Minibinder variants against a rhodanese domain-containing protein

The starting design is a 67-residue minibinder with two helices set against a rhodanese domain-containing protein from Boreoeutheria. All structures and effects described here are model predictions, untested by experiment.

Target sequence: MLPAPRGRAGAKFLILTFAVRTMAGEPTVSLPELRSLLASGRARLFDVRSREEAAAGTIPGALNIPVSELESALQMEPAAFKALYSAEKPKLDENLIFFCQIGKRGLQATQLAQRLGYKGARNYEGAYREWLQKEG

Starting design: SERERILRKYARFMQIALERFLFQMRMAAREGASGQRVMRIIMSYRKAMSFLQGREQQQLEELARRQ

Backbone model:
């Protein structure tokens, strides 16, 4: 649900903005969807927490790229990315899933990746806390 | 300038490589890692840095040829 602007135009403006949903309004993935996408090999999973957090435990298959360096990582040449992360750089048409500890950094990462052309980027909103609770 | 942009870009990549290396060394020390594990961390860092330095030089040389 899009939040309404406060202190601006009246209910008519709110109705118009609500009725025109943005394509970016659903950039999230649930745990069941995450499981399905990973099982089918249709998504790449990124842990955007700190190196310390990821070393203490992460979602199996995730590549750790702290959110502080994510922009640089996604702007590297593919060969540089592979040299640094020991993994192939994601192509622009791939489905990327970002997560962090509780959700904020994952949303940041998703928005950043979308701005860089990764239109299939989504946030696992449940984050590592949910995963650990339900899968751990 | 374009030259300054290239230099800043690769400086950031090399900073990331260094930070990852330092973290891996800290974890190795904390865990009492074998000499083999420590050597692999060092060699991986050297390989990444050598690659990045070579790519930076190539871009600077390409820029110089366009001038």
């Amino acid at each position: 649900m899009l939040p309404a602007p406060r202190g601006r135009a009246g209910a008519k403006f709110l109705i118009l903005t609500f009725a025109v949903r943005t394509m970016a309004g659903e950039p999230t993935v649930s745990l069941p969807e995450l499981r399905s996408l990973l099982a089918s090999g249709r998504a790449r999973l990124f842990d955007v927490r700190s190196r310390e957090e990821a070393a203490a435990g992460t979602i199996p298959g995730a590549l750790n790229i702290p959110v502080s360096e994510l922009e640089s990582a996604l702007q590297m040449e593919p060969a540089a990315f592979k040299a640094l992360y020991s993994a192939e750089k994601p192509k622009l048409d791939e489905n990327l899933i970002f997560f962090c500890q509780i959700g904020k950094r994952g949303l940041q990462a998703t928005q950043l990746a979308q701005r860089l052309g990764y239109k299939g980027a989504r946030n696992y909103e449940g984050a590592y806390r949910e995963w650990l609770q339900k899968e751990g | 300038s374009e030259r300054e942009r290239i230099l800043r870009k690769y400086a950031r990549f090399m900073q990331i490589a260094l930070e990852r290396f330092l973290f891996q060394m800290r974890m190795a020390a904390r865990e009492g890692a074998s000499g083999q594990r420590v050597m692999r961390i060092i060699m991986s860092y050297r390989k990444a840095m050598s690659f990045l330095q070579g790519r930076e030089q190539q871009q600077l040389e390409e820029l110089a040829r366009r001038q």

Along the binder's first helix, Tyr10 hydrogen-bonds to target Glu77 and Arg12 to the backbone of target Ser68. Phe13 rests on target Ser72 and Met76, Ile16 on target Glu69 and Met76, and Ala17 on target Leu84. Further along, binder Arg20 reaches target Leu84 and Tyr85, Phe23 covers target Arg51 and Glu52, and Arg26 pairs with that glutamate. On the second helix, Phe51 lies over target Ala79 and Ala80, and Arg55 forms a salt bridge with target Glu77.

Each mutant of the binder is built from and compared with the parent sequence, meaning the best design so far.

Phe13Ala gives a large predicted loss. The ring that lay against target Ser72 and Met76 shrinks to a methyl group, and the binder has no reliable modelled position. This patch probably needs more nonpolar surface than alanine offers.

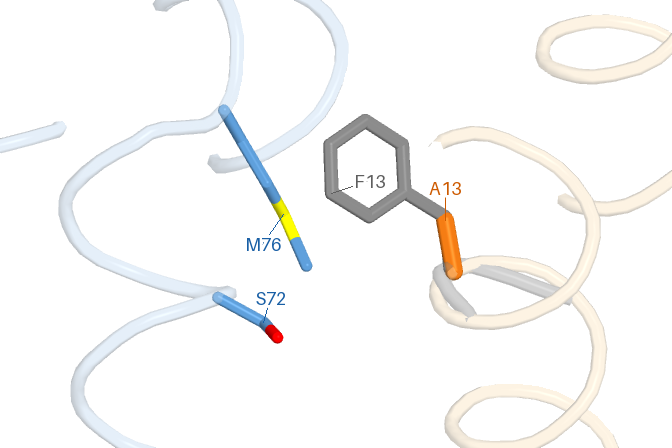
Phe13Ala overlaid on the parent pose by target Ser72 and Met76, with the old side chain gray, the new one orange and target residues blue. Here and below, any dashes link polar atoms that lie close in one sampled model; only those that persist from model to model count as bonds in the text.

Phe13Leu with Phe51Met produces a large predicted loss. The parent's rings cover target Ser72 and Met76 and target Ala79 and Ala80, respectively, whereas the mutant cannot be placed with confidence. Both replacements are hydrophobic, so shape may matter, though neither can be blamed alone.

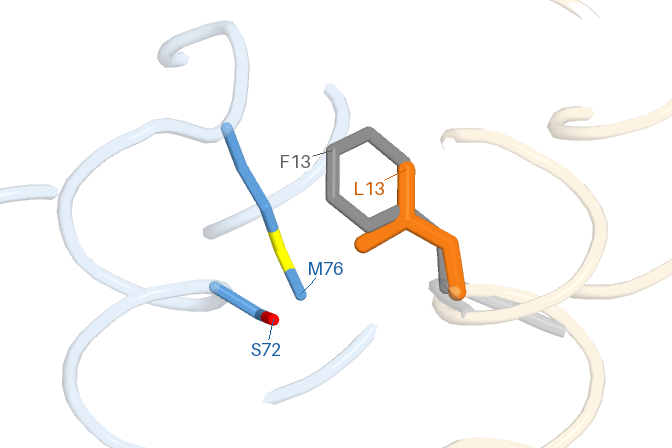
Phe13Leu overlaid on the parent pose by target Ser72 and Met76.

Leu18Tyr leaves the prediction about level. Neither side chain at this first-helix position keeps a hold on the target, which probably explains the tolerance. Binder Ala48 picks up target Ala83 without evident benefit.

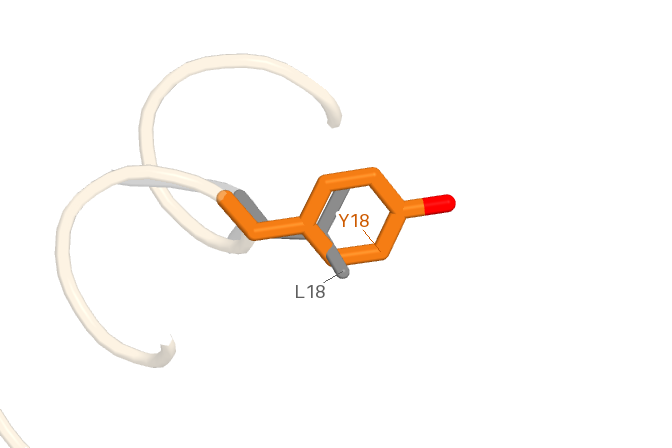
Leu18Tyr, with no target residue near enough to draw.

With Ile16Met there is no clear predicted change. Methionine keeps target Glu69 and trades target Met76 for Ser72, Ala73 and Leu84. Binder Arg12 adds a hydrogen bond to target Ser72, and binder Ala48 meets target Ala83, yet the wider reach brings no advantage.

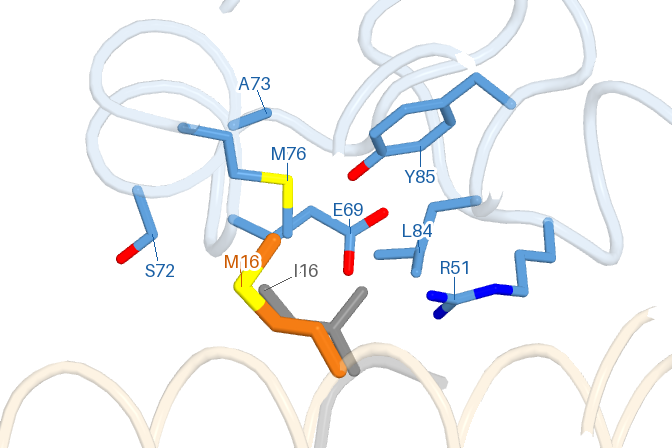
Ile16Met among target Glu69, Ser72, Ala73, Met76 and Leu84.

Phe23Gln brings a predicted loss. Glutamine still lies against target Arg51 but gives up Glu52, and a new contact between binder Met27 and target Ala55 does not compensate. A flat ring may better cover the carbon stems of those charged residues.

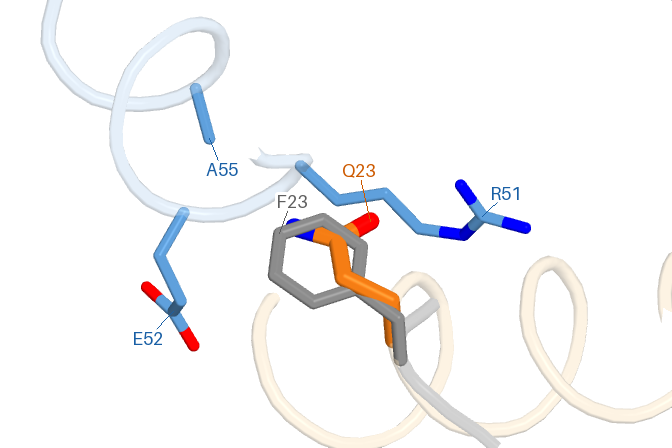
Phe23Gln beside target Arg51, Glu52 and Ala55.

Phe51Val with Leu63Ala yields a predicted gain. Valine keeps target Ala79 and Ala80 and adds Ala83, while binder Ala48 settles against target Ala83 and Leu84. A smaller side chain may let the second helix sit closer to this alanine-rich surface. Binder position 63 has no lasting contact before or after, but neither mutation is tested alone. Both enter the parent sequence.

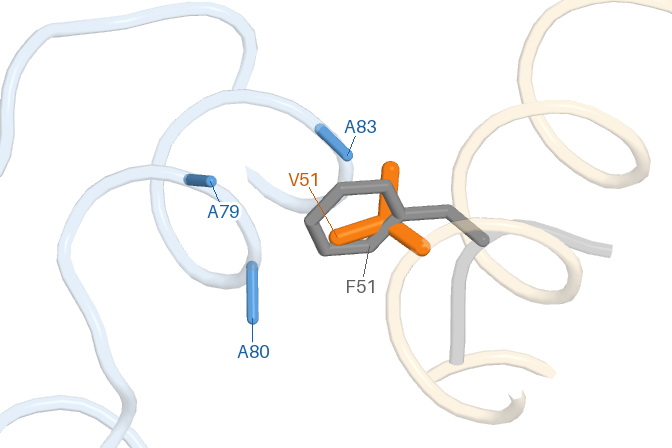
Phe51Val against target Ala79, Ala80 and Ala83.

Combining Arg12Ala and Phe23Arg causes a large predicted loss, with no dependable pose. Alanine cannot make the side-chain hydrogen bond to the backbone of target Ser68, and a positive charge replaces the ring over target Arg51, Glu52 and Ala55. Either could contribute.

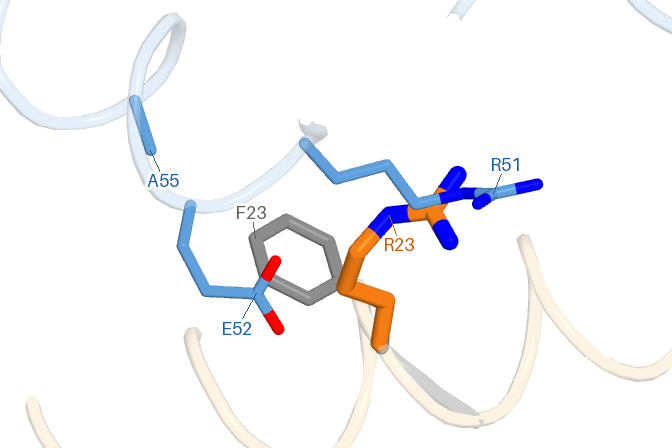
Phe23Arg overlaid on the parent pose by target Arg51, Glu52 and Ala55.

For Phe13Leu with Gln59His, the predicted loss is large. In the parent, binder Phe13 touches target Ser72 and Met76, and second-helix Gln59 hydrogen-bonds to target Glu77; the mutant's placement is uncertain. The earlier results cast suspicion on position 13 without clearing the histidine.

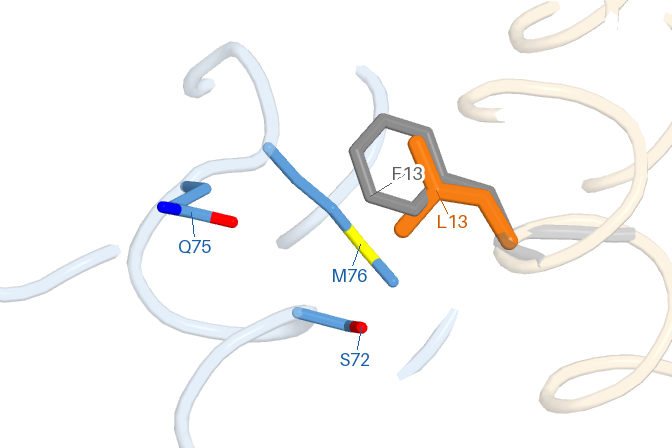
Phe13Leu overlaid on the parent pose by target Ser72, Gln75 and Met76.

Glu19Lys results in a large predicted loss. This first-helix glutamate sits near target Glu69, so reversing its charge might seem helpful, but no trustworthy pose emerges. That contact does not explain the result; repulsion between lysine and nearby target Arg51 is one possibility.

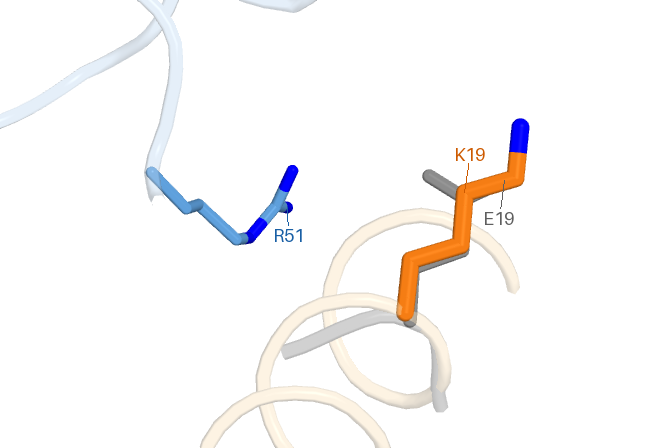
Glu19Lys overlaid on the parent pose by target Arg51.

Gln59Glu is predicted to be roughly neutral. The hydrogen bond to target Glu77 gives way to neighbouring negative charges, and binder Leu52 loses its contact with target Leu84. The bond apparently contributes little.

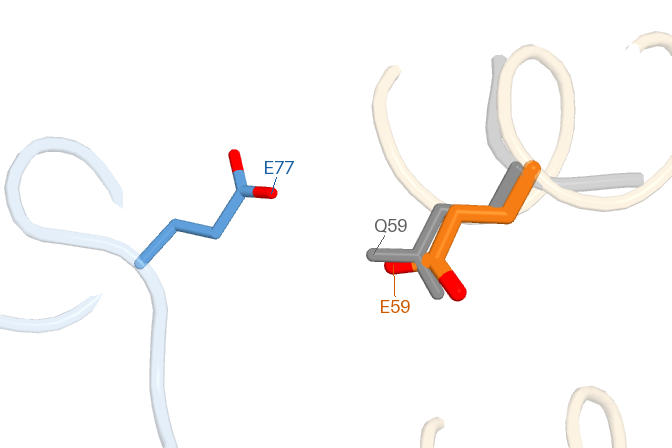
Gln59Glu beside target Glu77.

Arg26Phe with Arg55Lys makes little predicted difference. The salt bridges to target Glu52 and Glu77 disappear: phenylalanine finds no stable partner, while lysine still leans on Glu77. Binder Leu52 also leaves target Leu84. New contacts may offset this, as binder Phe13 reaches target Gln75, Ile16 meets target Met76, and Glu19 forms a salt bridge with target Arg51.

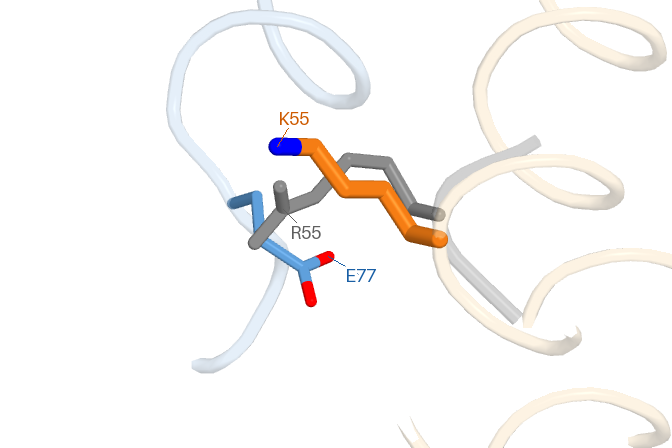
Arg55Lys beside target Glu77.

Gln59Ile shows neither a predicted gain nor a loss. Isoleucine only grazes target Glu77, again suggesting that the hydrogen bond is dispensable. Binder Phe13, Ile16 and Arg20 add packing against target Gln75, Met76 and Leu84, respectively, while binder Leu52 parts from that leucine.

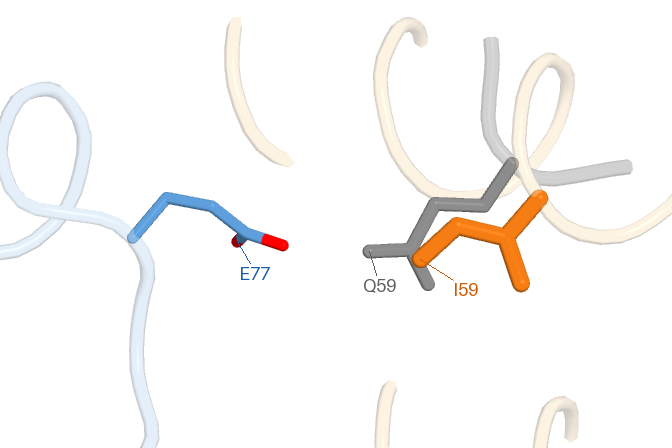
Gln59Ile beside target Glu77.

Glu19Asp with Phe23Thr leads to a large predicted loss and an unresolved pose. Aspartate shortens the acidic side chain near target Glu69, and threonine offers much less cover for target Arg51, Glu52 and Ala55. Both are also relatively poor helix formers, and their effects cannot be separated.

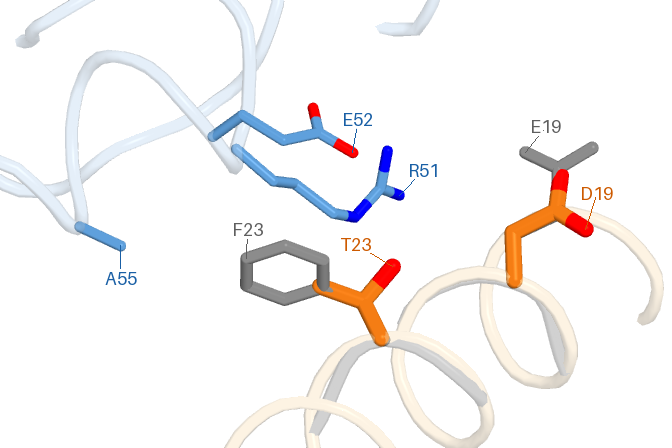
Phe23Thr and Glu19Asp overlaid on the parent pose by target Arg51, Glu52 and Ala55.

Arg20Lys carries a large predicted loss. Although close to the like charge of target Arg51, the parent's arginine forms a salt bridge with target Glu69, hydrogen-bonds to the backbone of target Leu84 and lies against target Tyr85. Lysine keeps the charge but gives no convincing pose, suggesting that arginine's reach and flat, hydrogen-bonding head are what count.

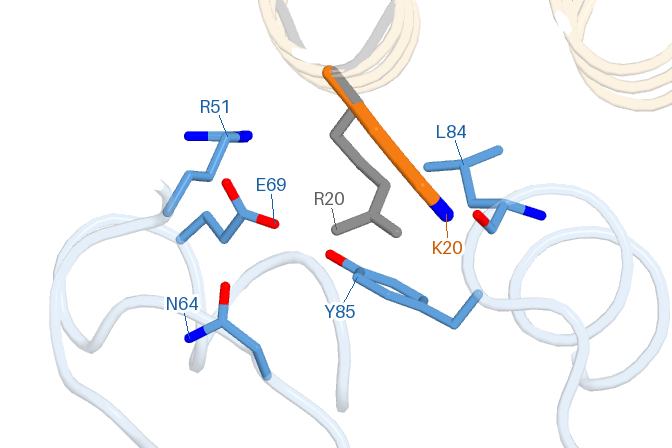
Arg20Lys overlaid on the parent pose among target Arg51, Asn64, Glu69, Leu84 and Tyr85.

After Ala33Gly the prediction is essentially unchanged. This fits a position in the binder's loop where neither residue steadily engages the target.

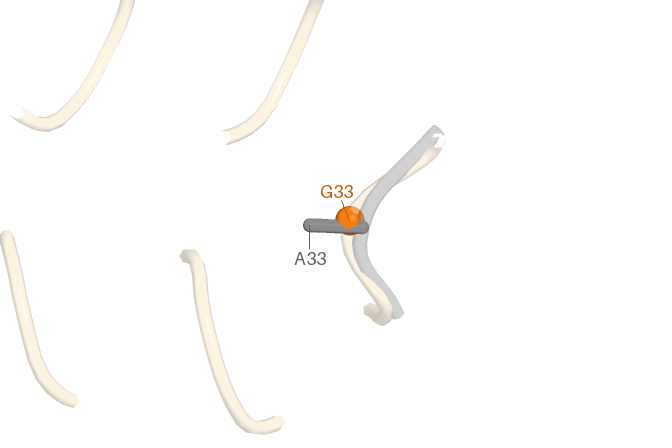
Ala33Gly, with no target residue near enough to draw.

Arg55Phe delivers a predicted gain. The salt bridge is gone, but the ring stays against target Glu77 and extends over Ala79 and Ala80, while binder Tyr10 gains packing on the same glutamate. Covering these small nonpolar residues seems worth more than the charge pair. The mutation joins the parent sequence.

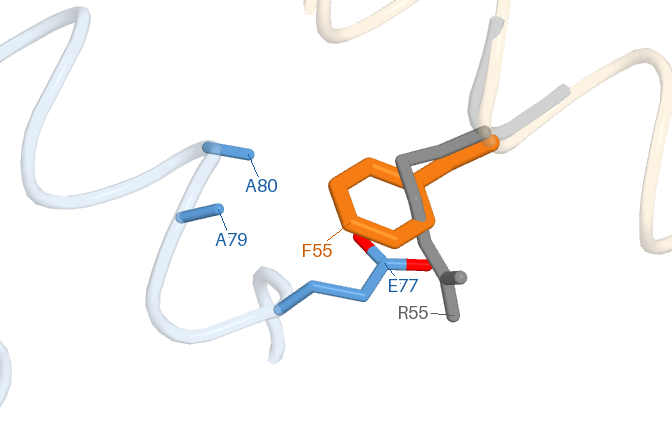
Arg55Phe against target Glu77, Ala79 and Ala80.

Tyr10Arg together with Ala17Ser gives a large predicted loss, leaving the binder's position in doubt. Tyrosine both hydrogen-bonds to and rests on target Glu77, and alanine touches target Leu84. Losing the ring or putting a hydroxyl against leucine could each be costly, even with arginine's complementary charge.

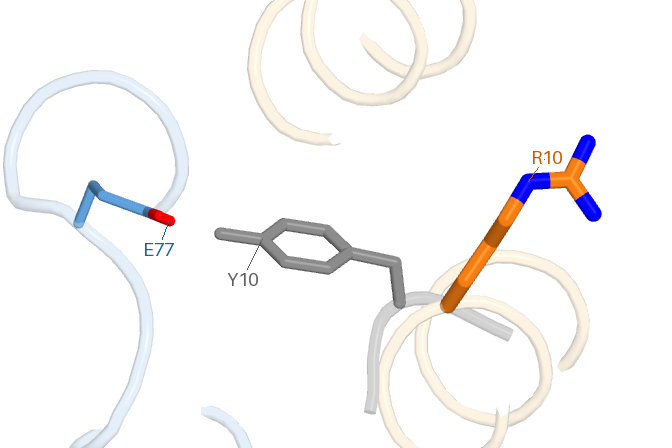
Tyr10Arg overlaid on the parent pose by target Glu77.

Arg26Glu with Ser44Phe comes out as a large predicted loss, without a credible pose. Glutamate puts a like charge where arginine paired with target Glu52. On the second helix, phenylalanine may be too bulky where serine just brushed target Ala83. The pairing does not distinguish repulsion from crowding.

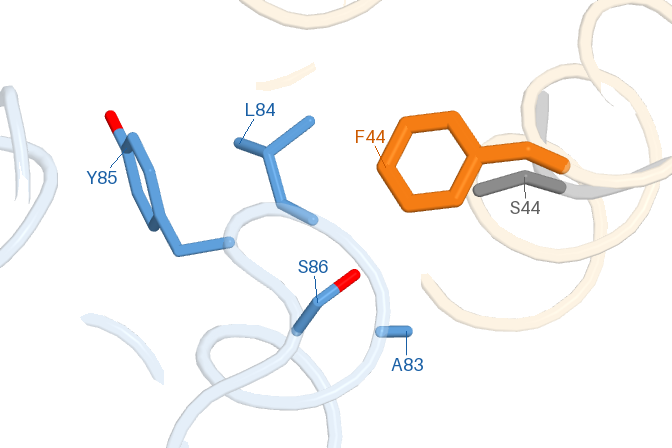
Ser44Phe by target Ala83, Leu84, Tyr85 and Ser86.

The best design of the series carries Phe51Val, Arg55Phe and Leu63Ala. It shows a large predicted gain over the start, and its interface is modelled with confidence.

Final design: SERERILRKYARFMQIALERFLFQMRMAAREGASGQRVMRIIMSYRKAMSVLQGFEQQQLEEAARRQ

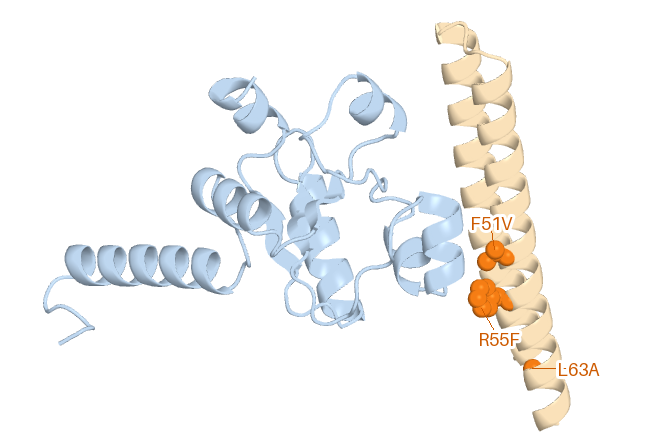
The final complex, with the target pale blue, the binder pale orange and side chains that differ from the start as orange spheres.

On the binder's first helix, the predictions favor phenylalanine at 13 against target Ser72, Gln75 and Met76, arginine at 20 against target Leu84 and Tyr85, and phenylalanine at 23 over target Arg51, Glu52 and Ala55. They prefer glutamate to lysine at 19, for uncertain reasons, and accept isoleucine or methionine at 16. Support for keeping binder Tyr10, Arg12 and Ala17 comes only from paired mutations.

On the second helix, they favor nonpolar cover for target Ala79, Ala80 and Ala83, with a ring at binder position 55 and a compact valine at 51, the latter seen only alongside Leu63Ala. Binder positions 18, 33 and 59 tolerate the single mutations tried. The changes to avoid, by these predictions, are removing the rings at 13 or 23 and placing lysine at 19 or 20, as well as combining an acid at 26 with a bulky residue at 44.